Student: Which surface of this Streptomyces glucanase does the minibinder cover? Here are the sequences.

Target: MPVLVAYDVPGRDCGGASQGGAPDLAAYDDWITRFARGLGGGENIVILEPDAIAQSGCLPAADRAARFASLERAARVLKAAGPRTRVYFDAGHSGWLEPDRAAALLRQAGAARAGDGIFTNVSHFHRTADETAYARAVLDALGGPPGLGAVVDTSRNGNGAPPGGAWCDPAGRALGTPPTLRTGQARIDAYLWVKLPGESDGCTAAPGTFSPEAAYALVRG

Starting binder: MRLEPFVTIIITSGDDDDDDDDDKVDVVVVDVDDDDGDEYTYVFIYIKRKIYFDGELFELRILLIL

Structure prediction before any mutation:
């Protein structure tokens, strides 16, 4: 199962450690169109822009609305080009947003209109049970359609979140449940390893740098 | 029986700068004993690569776990 993470939104990471992205939304819309041409007729899962909705508070209201309109256009383009492709929208995680607030942002971004559901915990460490409960609360607050589901990033959540809310290369993390489409949990479509286990968050090395030592530490737990 | 692994691919716009060390392959093998004494091995195959597709430069970060 290909899990494709589109990670190029303008103002990516609000200028933080993983900053970057397309120069503007016109360039981003074009980039997504070209990305979509690569999907083909097979099954894919698209993780559409980690943090782009949950971090949207860093944008002026007009720029946030424009980003959300672009994310809805992106989902429509992706699903038109890939009829067996599922597209998931950013809901942050259980320690970040209240479910009603996440649902309000997701609705504005077109997740219920154009998407297949939400993703939670991408690049984070919250326990699968907490994220499952959060995801269901967000889906309830969205109110449908009935086919909406959720995916949870279990790449580094095996020991739960670190004390004090550390996020950048925290010690003592472990792999969570391996990727599966069979979670046994209603409306939870998958557990996925979306953050690449062994990649730095930006504190022990440049963001996205793979370290064999970090991968070993995650396996050992 | 599962026939295909999961493959996660992080996809960003590529920079066409003069840095030539962007492509990388790392293979990490980790042997694990669980509490029941069962042995198993994780094989991480990490690939970083720039590709041209449809006139656009993409940067791919790929993880395979076997």
């Amino acid at each position: 199962m290909p899990v494709l993470v589109a990670y190029d939104v303008p103002g990516r990471d609000c200028g933080g450690a993983s900053q970057g992205g397309a120069p503007d939304l016109a360039a981003y819309d074009d980039w997504i169109t070209r990305f979509a041409r690569g999907l083909g007729g097979g099954e894919n899962i698209v993780i559409l822009e980690p943090d782009a909705i949950a971090q949207s508070g860093c944008l002026p209201a007009a720029d946030r609305a424009a980003r959300f309109a672009s994310l809805e256009r992106a989902a429509r383009v992706l699903k038109a080009a890939g009829p067996r492709t599922r597209v998931y929208f950013d809901a942050g995680h259980s320690g970040w947003l209240e479910p009603d607030r996440a649902a309000a942002l997701l609705r504005q971004a077109g997740a219920a209109r154009a998407g297949d559901g939400i993703f939670t915990n991408v690049s984070h460490f919250h326990r699968t049970a907490d994220e499952t409960a959060y995801a269901r609360a967000v889906l309830d607050a969205l109110g449908g359609p009935p086919g909406l589901g959720a995916v949870v990033d279990t790449s580094r959540n095996g020991n739960g979140a670190p004390p004090g809310g550390a996020w950048c290369d925290p010690a003592g993390r472990a792999l969570g449940t391996p990727p599966t489409l069979r979670t046994g949990q209603a409306r939870i479509d998958a557990y996925l390893w979306v953050k690449l286990p062994g990649e730095s968050d930006g504190c022990t090395a440049a963001p996205g740098t793979f370290s064999p030592e970090a991968a070993y530490a995650l396996v050992r737990g | 029986m599962r026939l295909e692994p999961f493959v996660t691919i992080i996809i960003t716009s590529g920079d066409d700068d003069d840095d030539d060390d962007d492509d990388k392959v790392d293979v990490v093998v980790v042997d694990v004993d669980d509490d029941d004494g069962d042995e198993y091995t994780y094989v991480f195959i990490y690939i970083k690569r720039k590709i041209y597709f449809d006139g656009e430069l993409f940067e791919l970060r790929i993880l395979l776990i076997l």

Tutor: The binder's first strand pairs with the target's strand around Val3 to Val5. Its other strands cover the target's helix at Trp31 to Gly38, the region from Trp193 to Glu199, and a patch from Phe210 to Val219. The structures and binding effects here are all model predictions, not experimental findings. Every swap is in the binder, and each variant is compared with the working design, the best so far.

Student: Does Asp54Gln with Arg61Ile compromise recognition of the target?

Tutor: Yes, predicted recognition suffers. Both swaps remove salt bridges. Gln54 keeps a hydrogen bond to target Arg37, without the charge, while Ile61 leaves target Glu199 for Leu196. Binder Tyr46 also loses Glu199. Either swap could be responsible.

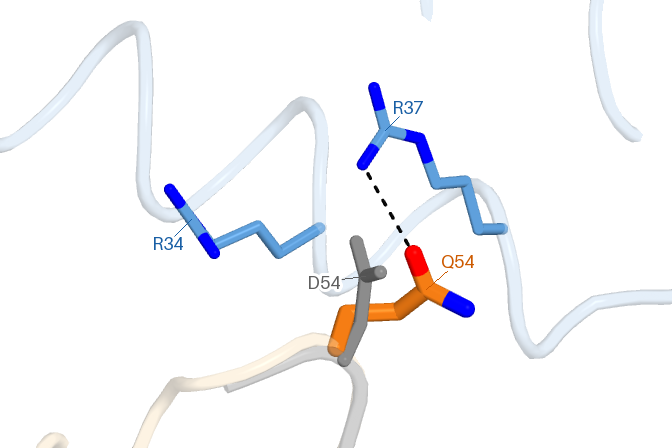
Asp54Gln beside target Arg34 and Arg37, with the old side chain gray, the new one orange and target residues blue. In every panel, a dashed line is a polar contact in that particular model; the description keeps to bonds found in a majority of the models.

Student: Do Tyr46His and Gly55Glu do anything to binding at all?

Tutor: Yes, they greatly weaken predicted binding, leaving no reliable pose. Tyr46 lies against target Leu196 and Phe210 and hydrogen-bonds to Glu199 and the Gly208 backbone, whereas Gly55 only grazes Arg34. Histidine may be too short, or the loop may need glycine's flexibility.

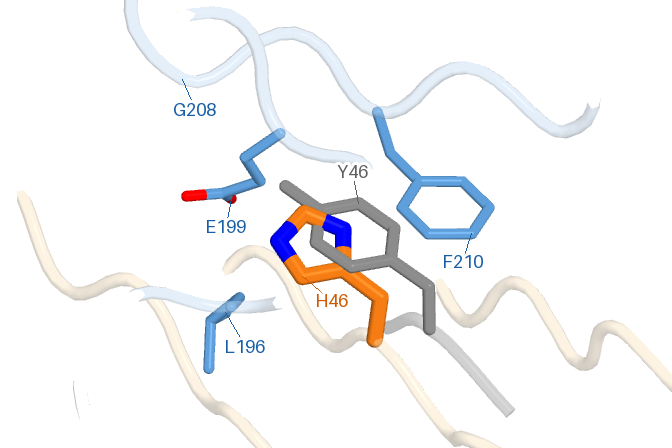
Tyr46His laid onto the earlier design's pose, with target Leu196, Glu199, Gly208 and Phe210.

Student: After Asp26Tyr and Ile62Ala, how well does this binder bind?

Tutor: Probably about as well as before. Tyr26 keeps target Phe210 and adds Pro212, while position 62 hardly reaches Leu196 either way. Binder Tyr46 loses its hydrogen bond to Gly208. The extra ring brings no net gain, so the working design stays.

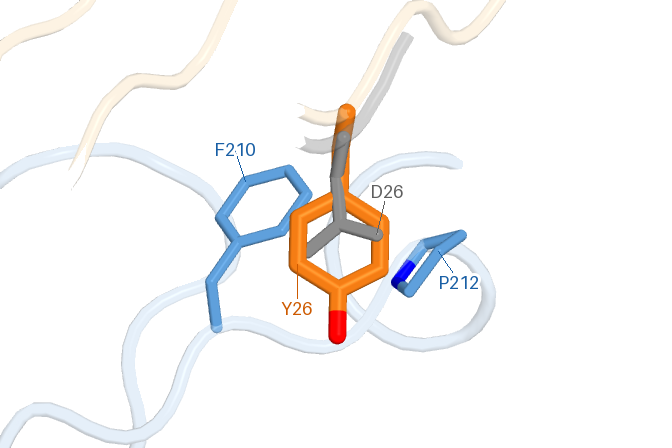
Asp26Tyr beside target Phe210 and Pro212.

Student: Is recognition compromised by Phe58Val with Ile65Arg?

Tutor: Yes, severely, in the prediction. Phe58 rests against target Trp31, Arg34 and Phe35, and the smaller valine holds none of them. Arg65 keeps target Trp193 and adds Pro178, but binder Phe53 loses Arg37 and Gly38. Loosened packing along that helix is a plausible cause.

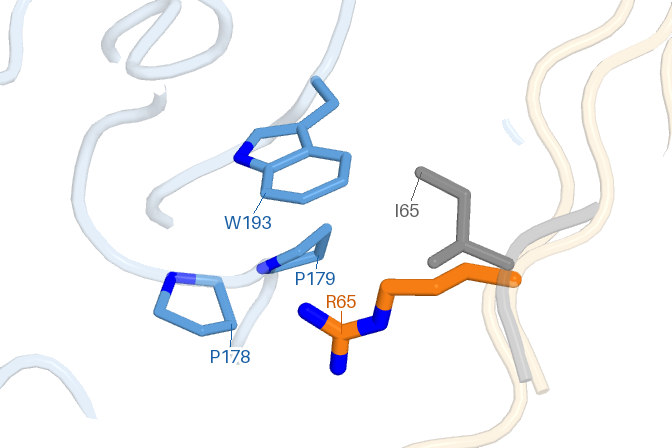
Ile65Arg with target Pro178, Pro179 and Trp193.

Student: Do Tyr46Phe and Phe58Met affect binding?

Tutor: Yes, they are predicted to weaken it. Phe46 retains the packing but has no hydroxyl for hydrogen bonds to target Glu199 and Gly208. Met58 keeps only Trp31 of the target helix. Both losses could matter.

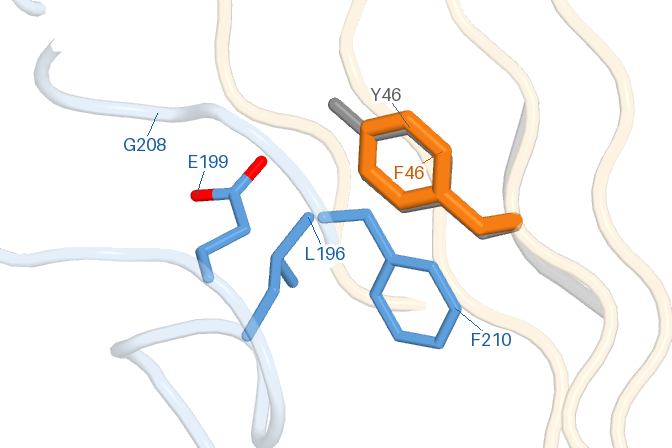
Tyr46Phe with target Leu196, Glu199, Gly208 and Phe210.

Student: How well does it bind after Ser13Asp and Phe58Thr?

Tutor: Probably far less well, and no dependable pose emerges. Ser13 hydrogen-bonds to target Asp8, so aspartate there could bring like charges together. Threonine, small and polar, also seems a poor substitute for the ring against target Trp31 and Phe35.

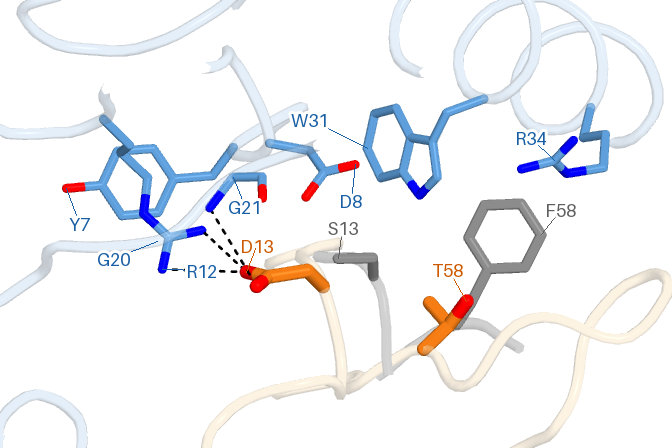
Ser13Asp and Phe58Thr with target residues including Asp8, Trp31 and Arg34.

Student: Does Asp54His with Glu56Leu impair recognition?

Tutor: No, predicted recognition is about the same. His54 gives up the salt bridge to target Arg37 but keeps the backbone hydrogen bond to Arg34. Leu56 preserves packing on Trp31 and Arg34 while removing a negative charge near target Asp30. These effects may cancel, or both may be small. Neither swap is kept.

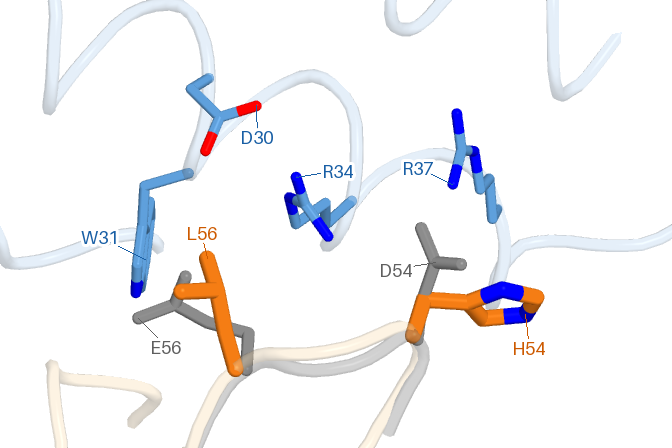
Asp54His and Glu56Leu with target Asp30, Trp31, Arg34 and Arg37.

Student: Do Val7Met and Tyr42Leu make any difference to binding?

Tutor: Yes, they strengthen predicted binding, and both enter the working design. Met7 packs against target Pro2 and keeps the backbone pairing with Val3, though not with Met1. Leu42 retains target Val219 and releases Leu175, which binder Phe44 now touches, along with Trp193. Binder Glu4 gains a salt bridge to Arg182. The smaller leucine may let Phe44 settle in, but neither swap can be credited alone.

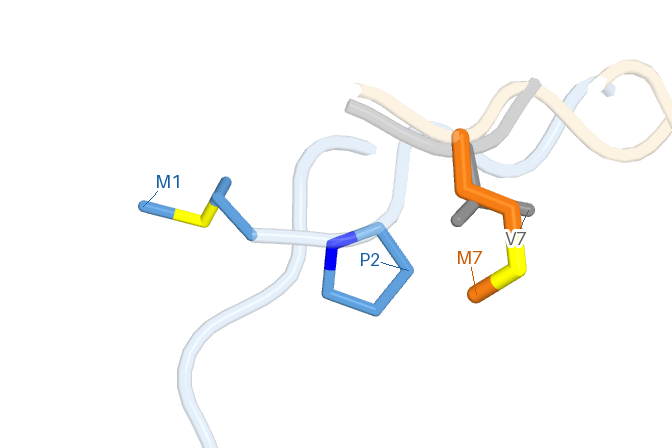
Val7Met beside target Met1 and Pro2.

Student: After Leu42Val and Phe44Tyr, how well does it bind?

Tutor: Probably less well than the new working design. Val42 no longer holds target Val219. Tyr44 keeps Leu175 and Trp193 but loses Ala215 and Val219. Valine may be too short, and a hydroxyl may sit poorly in this nonpolar patch.

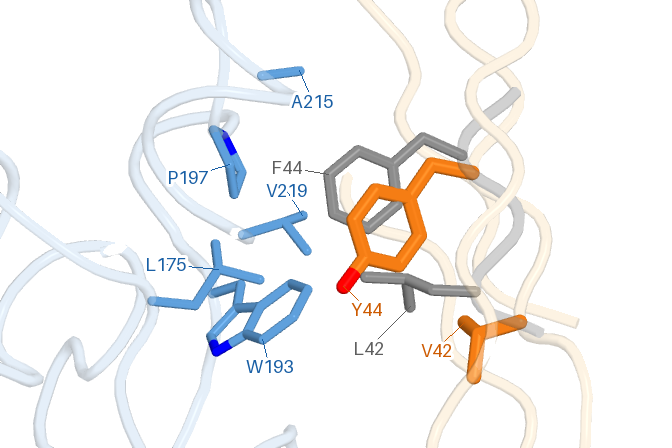
Phe44Tyr and Leu42Val with target Leu175, Trp193, Pro197, Ala215 and Val219.

Student: Does Phe6Leu with Asp54Gln compromise recognition?

Tutor: Yes, it is predicted to. Leu6 keeps target Pro179 but trades Val3 and Leu192 for Met1, Thr180 and Leu181, and binder Phe44 loses Leu175 and Trp193. Gln54 again replaces the Arg37 salt bridge with a hydrogen bond. The ring may seat this region better, though the lost charge could also count.

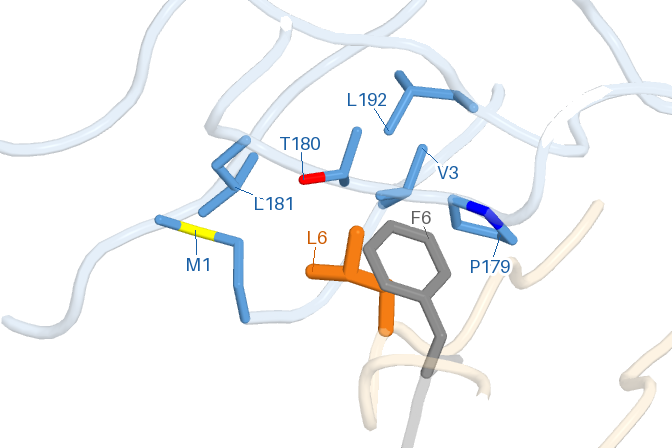
Phe6Leu with target Met1, Val3, Pro179, Thr180, Leu181 and Leu192.

Student: Do Val43Ile and Phe44Leu do anything to binding?

Tutor: Not really, the prediction is neutral, so the working design stands. Position 43 has no stable target contact either way. Leu44 keeps only Trp193, while binder Met7 regains backbone pairing with target Met1. A smaller hydrophobic residue seems tolerable at 44, though the contacts don't clearly explain why.

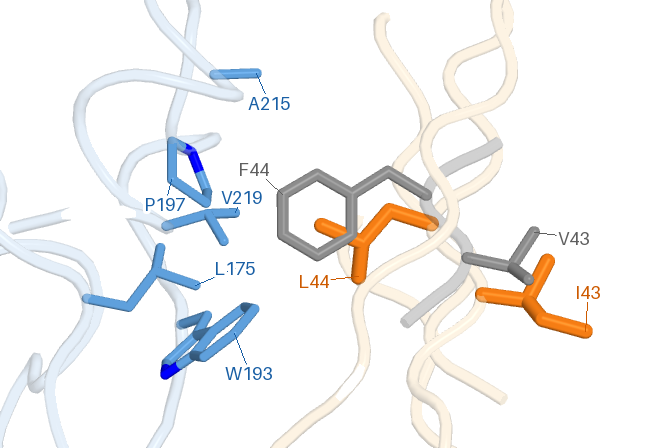
Phe44Leu and Val43Ile with target Leu175, Trp193, Pro197, Ala215 and Val219.

Student: How does binding fare after Phe44Asn and Phe58Ile?

Tutor: It is probably much weaker. Polar Asn44 merely brushes target Trp193, giving up Leu175, Ala215 and Val219. Ile58 has no lasting hold on the Trp31 helix. Separate hydrophobic patches are vacated together, which plausibly explains the size of the drop.

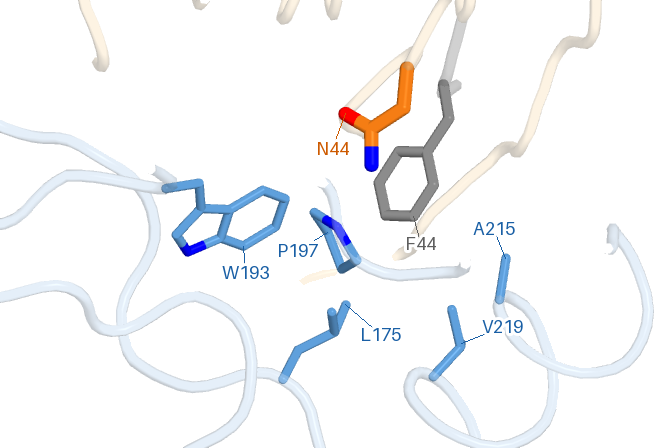
Phe44Asn with target Leu175, Trp193, Pro197, Ala215 and Val219.

Student: Is recognition impaired by Ile11Glu with Val30Leu?

Tutor: Yes, predicted recognition falls sharply. Glu11 keeps the backbone bonds to target Val5 and Tyr7 but loses Leu4, and puts a charge against Trp31 and Phe35. Leu30 touches target Tyr216 and Val219, just as valine does. Burying a carboxylate among nonpolar side chains is the likelier cost.

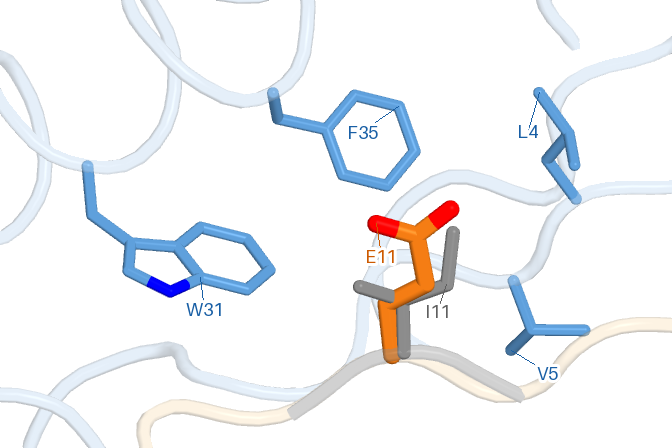
Ile11Glu with target Leu4, Val5, Trp31 and Phe35.

Student: Do Val28Lys and Arg61Glu change binding?

Tutor: Yes, they weaken it in the model. Lys28 keeps target Pro212 and Tyr216 but loses Phe210 and Ala215. Glu61 turns the salt bridge with target Glu199 into a meeting of like charges. That fits a preference for positive charge at 61, although the lysine may contribute.

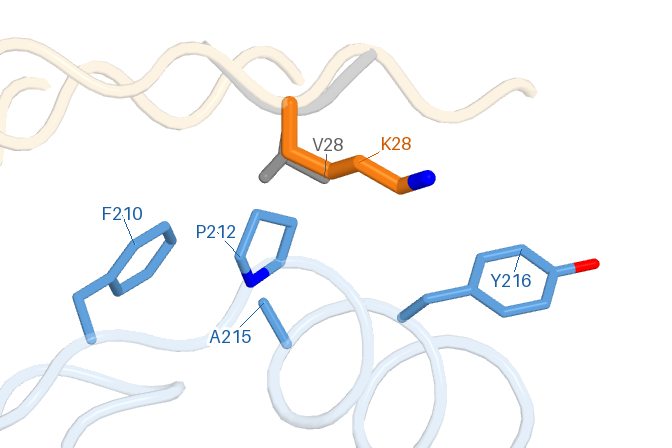
Val28Lys with target Phe210, Pro212, Ala215 and Tyr216.

Student: After Ile9Trp and Ile11Met, how well does it bind?

Tutor: Probably far less well. Both keep their backbone pairing, Trp9 still touches target Leu4, and Met11 keeps Trp31 and Phe35 while losing Leu4. Binder Glu4 also loses its Arg182 salt bridge. These changes hardly explain so large a drop. Perhaps the paired strand prefers compact, beta-branched side chains.

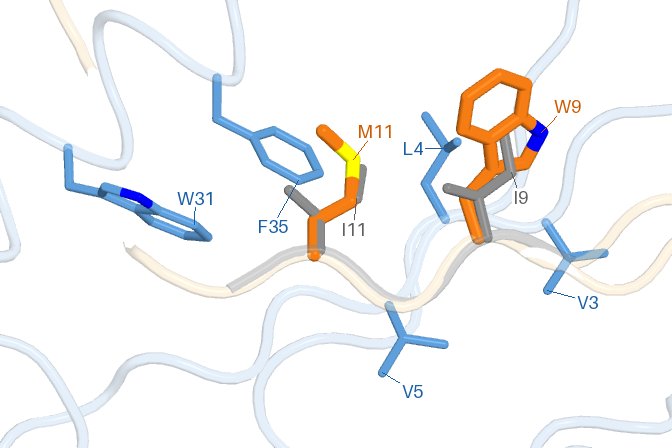
Ile11Met and Ile9Trp with target Val3, Leu4, Val5, Trp31 and Phe35.

Student: Does Thr8Leu with Arg61Asn compromise recognition?

Tutor: Yes, predicted recognition is so badly compromised that the pose is uncertain. Thr8 fits against target Val3, Val194 and Leu196 and hydrogen-bonds to the Trp193 backbone. Leucine is bulkier and lacks the hydroxyl, while neutral Asn61 cannot form a salt bridge with Glu199. Crowding and lost charge could both contribute.

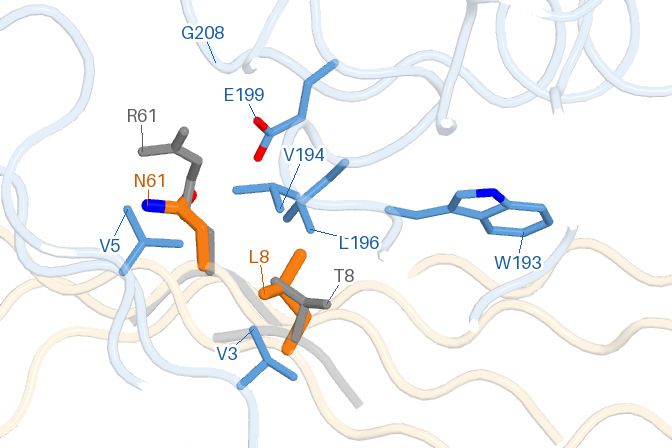
Thr8Leu and Arg61Asn with target residues including Val3, Trp193, Val194, Leu196 and Glu199.

Student: Do Phe6Gln and Phe44Asn have any effect on binding?

Tutor: Yes, they greatly weaken predicted binding. Gln6 keeps target Val3 and Pro179 and gains a hydrogen bond to the Trp193 backbone, but loses Leu192. Asn44 again only skims Trp193. The new bond apparently cannot repay replacing both rings with polar amides.

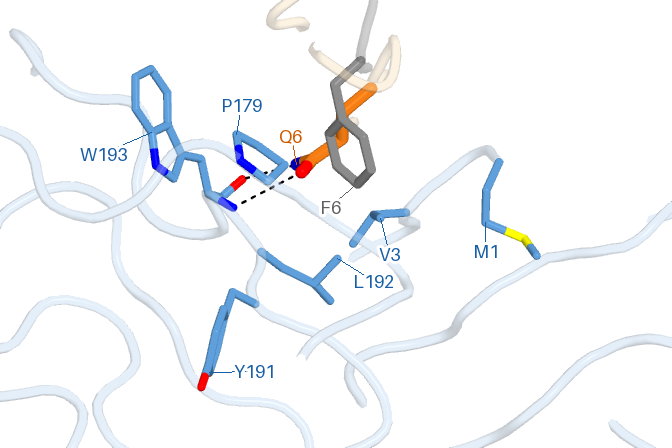
Phe6Gln with target residues including Val3, Pro179, Leu192 and Trp193.

Student: How well does it bind after Leu3Pro and Ile65Asn?

Tutor: Probably better than before, and both swaps are kept. Pro3 touches target Pro178, as leucine does, and Asn65 keeps Trp193 while releasing Pro179. Binder Asp26 gains Pro212, but the Glu4 salt bridge and Thr8 hydrogen bond disappear. The contacts don't explain the gain, though proline might stiffen the binder's loop.

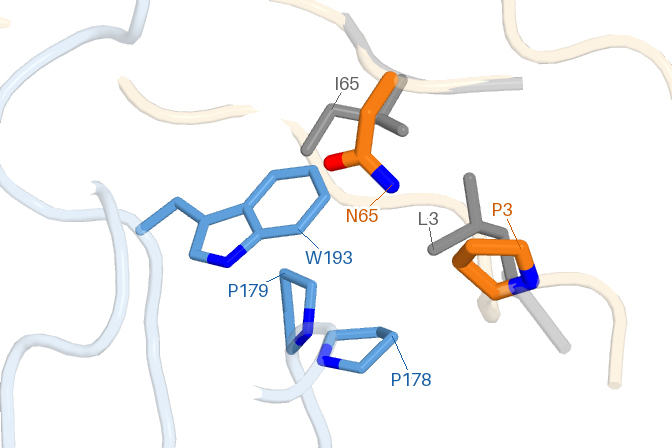
Ile65Asn and Leu3Pro with target Pro178, Pro179 and Trp193.

Student: Which design is best overall?

Tutor: The one carrying Leu3Pro, Val7Met, Tyr42Leu and Ile65Asn. It is predicted to bind far better than the start, with a confidently modelled interface.

Final binder: MRPEPFMTIIITSGDDDDDDDDDKVDVVVVDVDDDDGDEYTLVFIYIKRKIYFDGELFELRILLNL

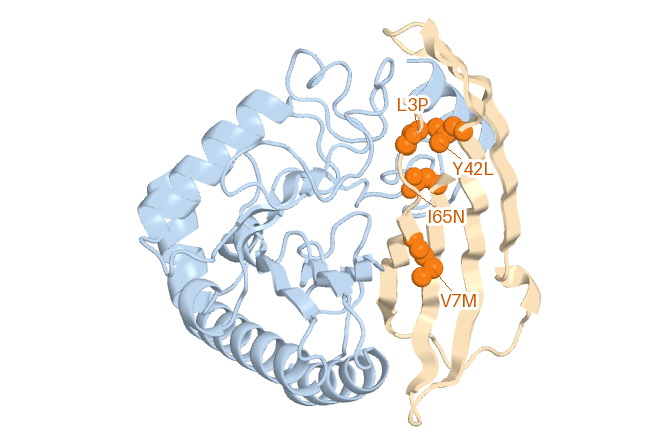
The final complex, with the target pale blue, the binder pale orange and side chains that differ from the start as orange spheres.

Student: So what does this target want from a binder?

Tutor: The predictions favor a strand paired with target Val3 to Tyr7, carrying compact Thr8, Ile9 and Ile11, with Ser13 meeting target Asp8. Around it they favor hydrophobic packing: binder Phe58 against Trp31 and Phe35, Phe6 against Pro179 and Leu192, Met7 against Pro2, Leu42 against Val219, and phenylalanine or leucine at 44 against Trp193. Target Glu199 appears to want binder Arg61's charge and Tyr46's hydroxyl. Pro3 and Asn65 are favored as a pair, while positions 26, 43, 56 and 62 seem more forgiving.

They argue against shrinking Phe58, putting polar residues at 6 or 44, burying charge at 11, enlarging 8 or 9, and facing target Asp8 or Glu199 with an acid. Because the swaps come in pairs, each preference is an inference, but together they favor a snug paired strand, covered nonpolar patches and complementary charges at the edges.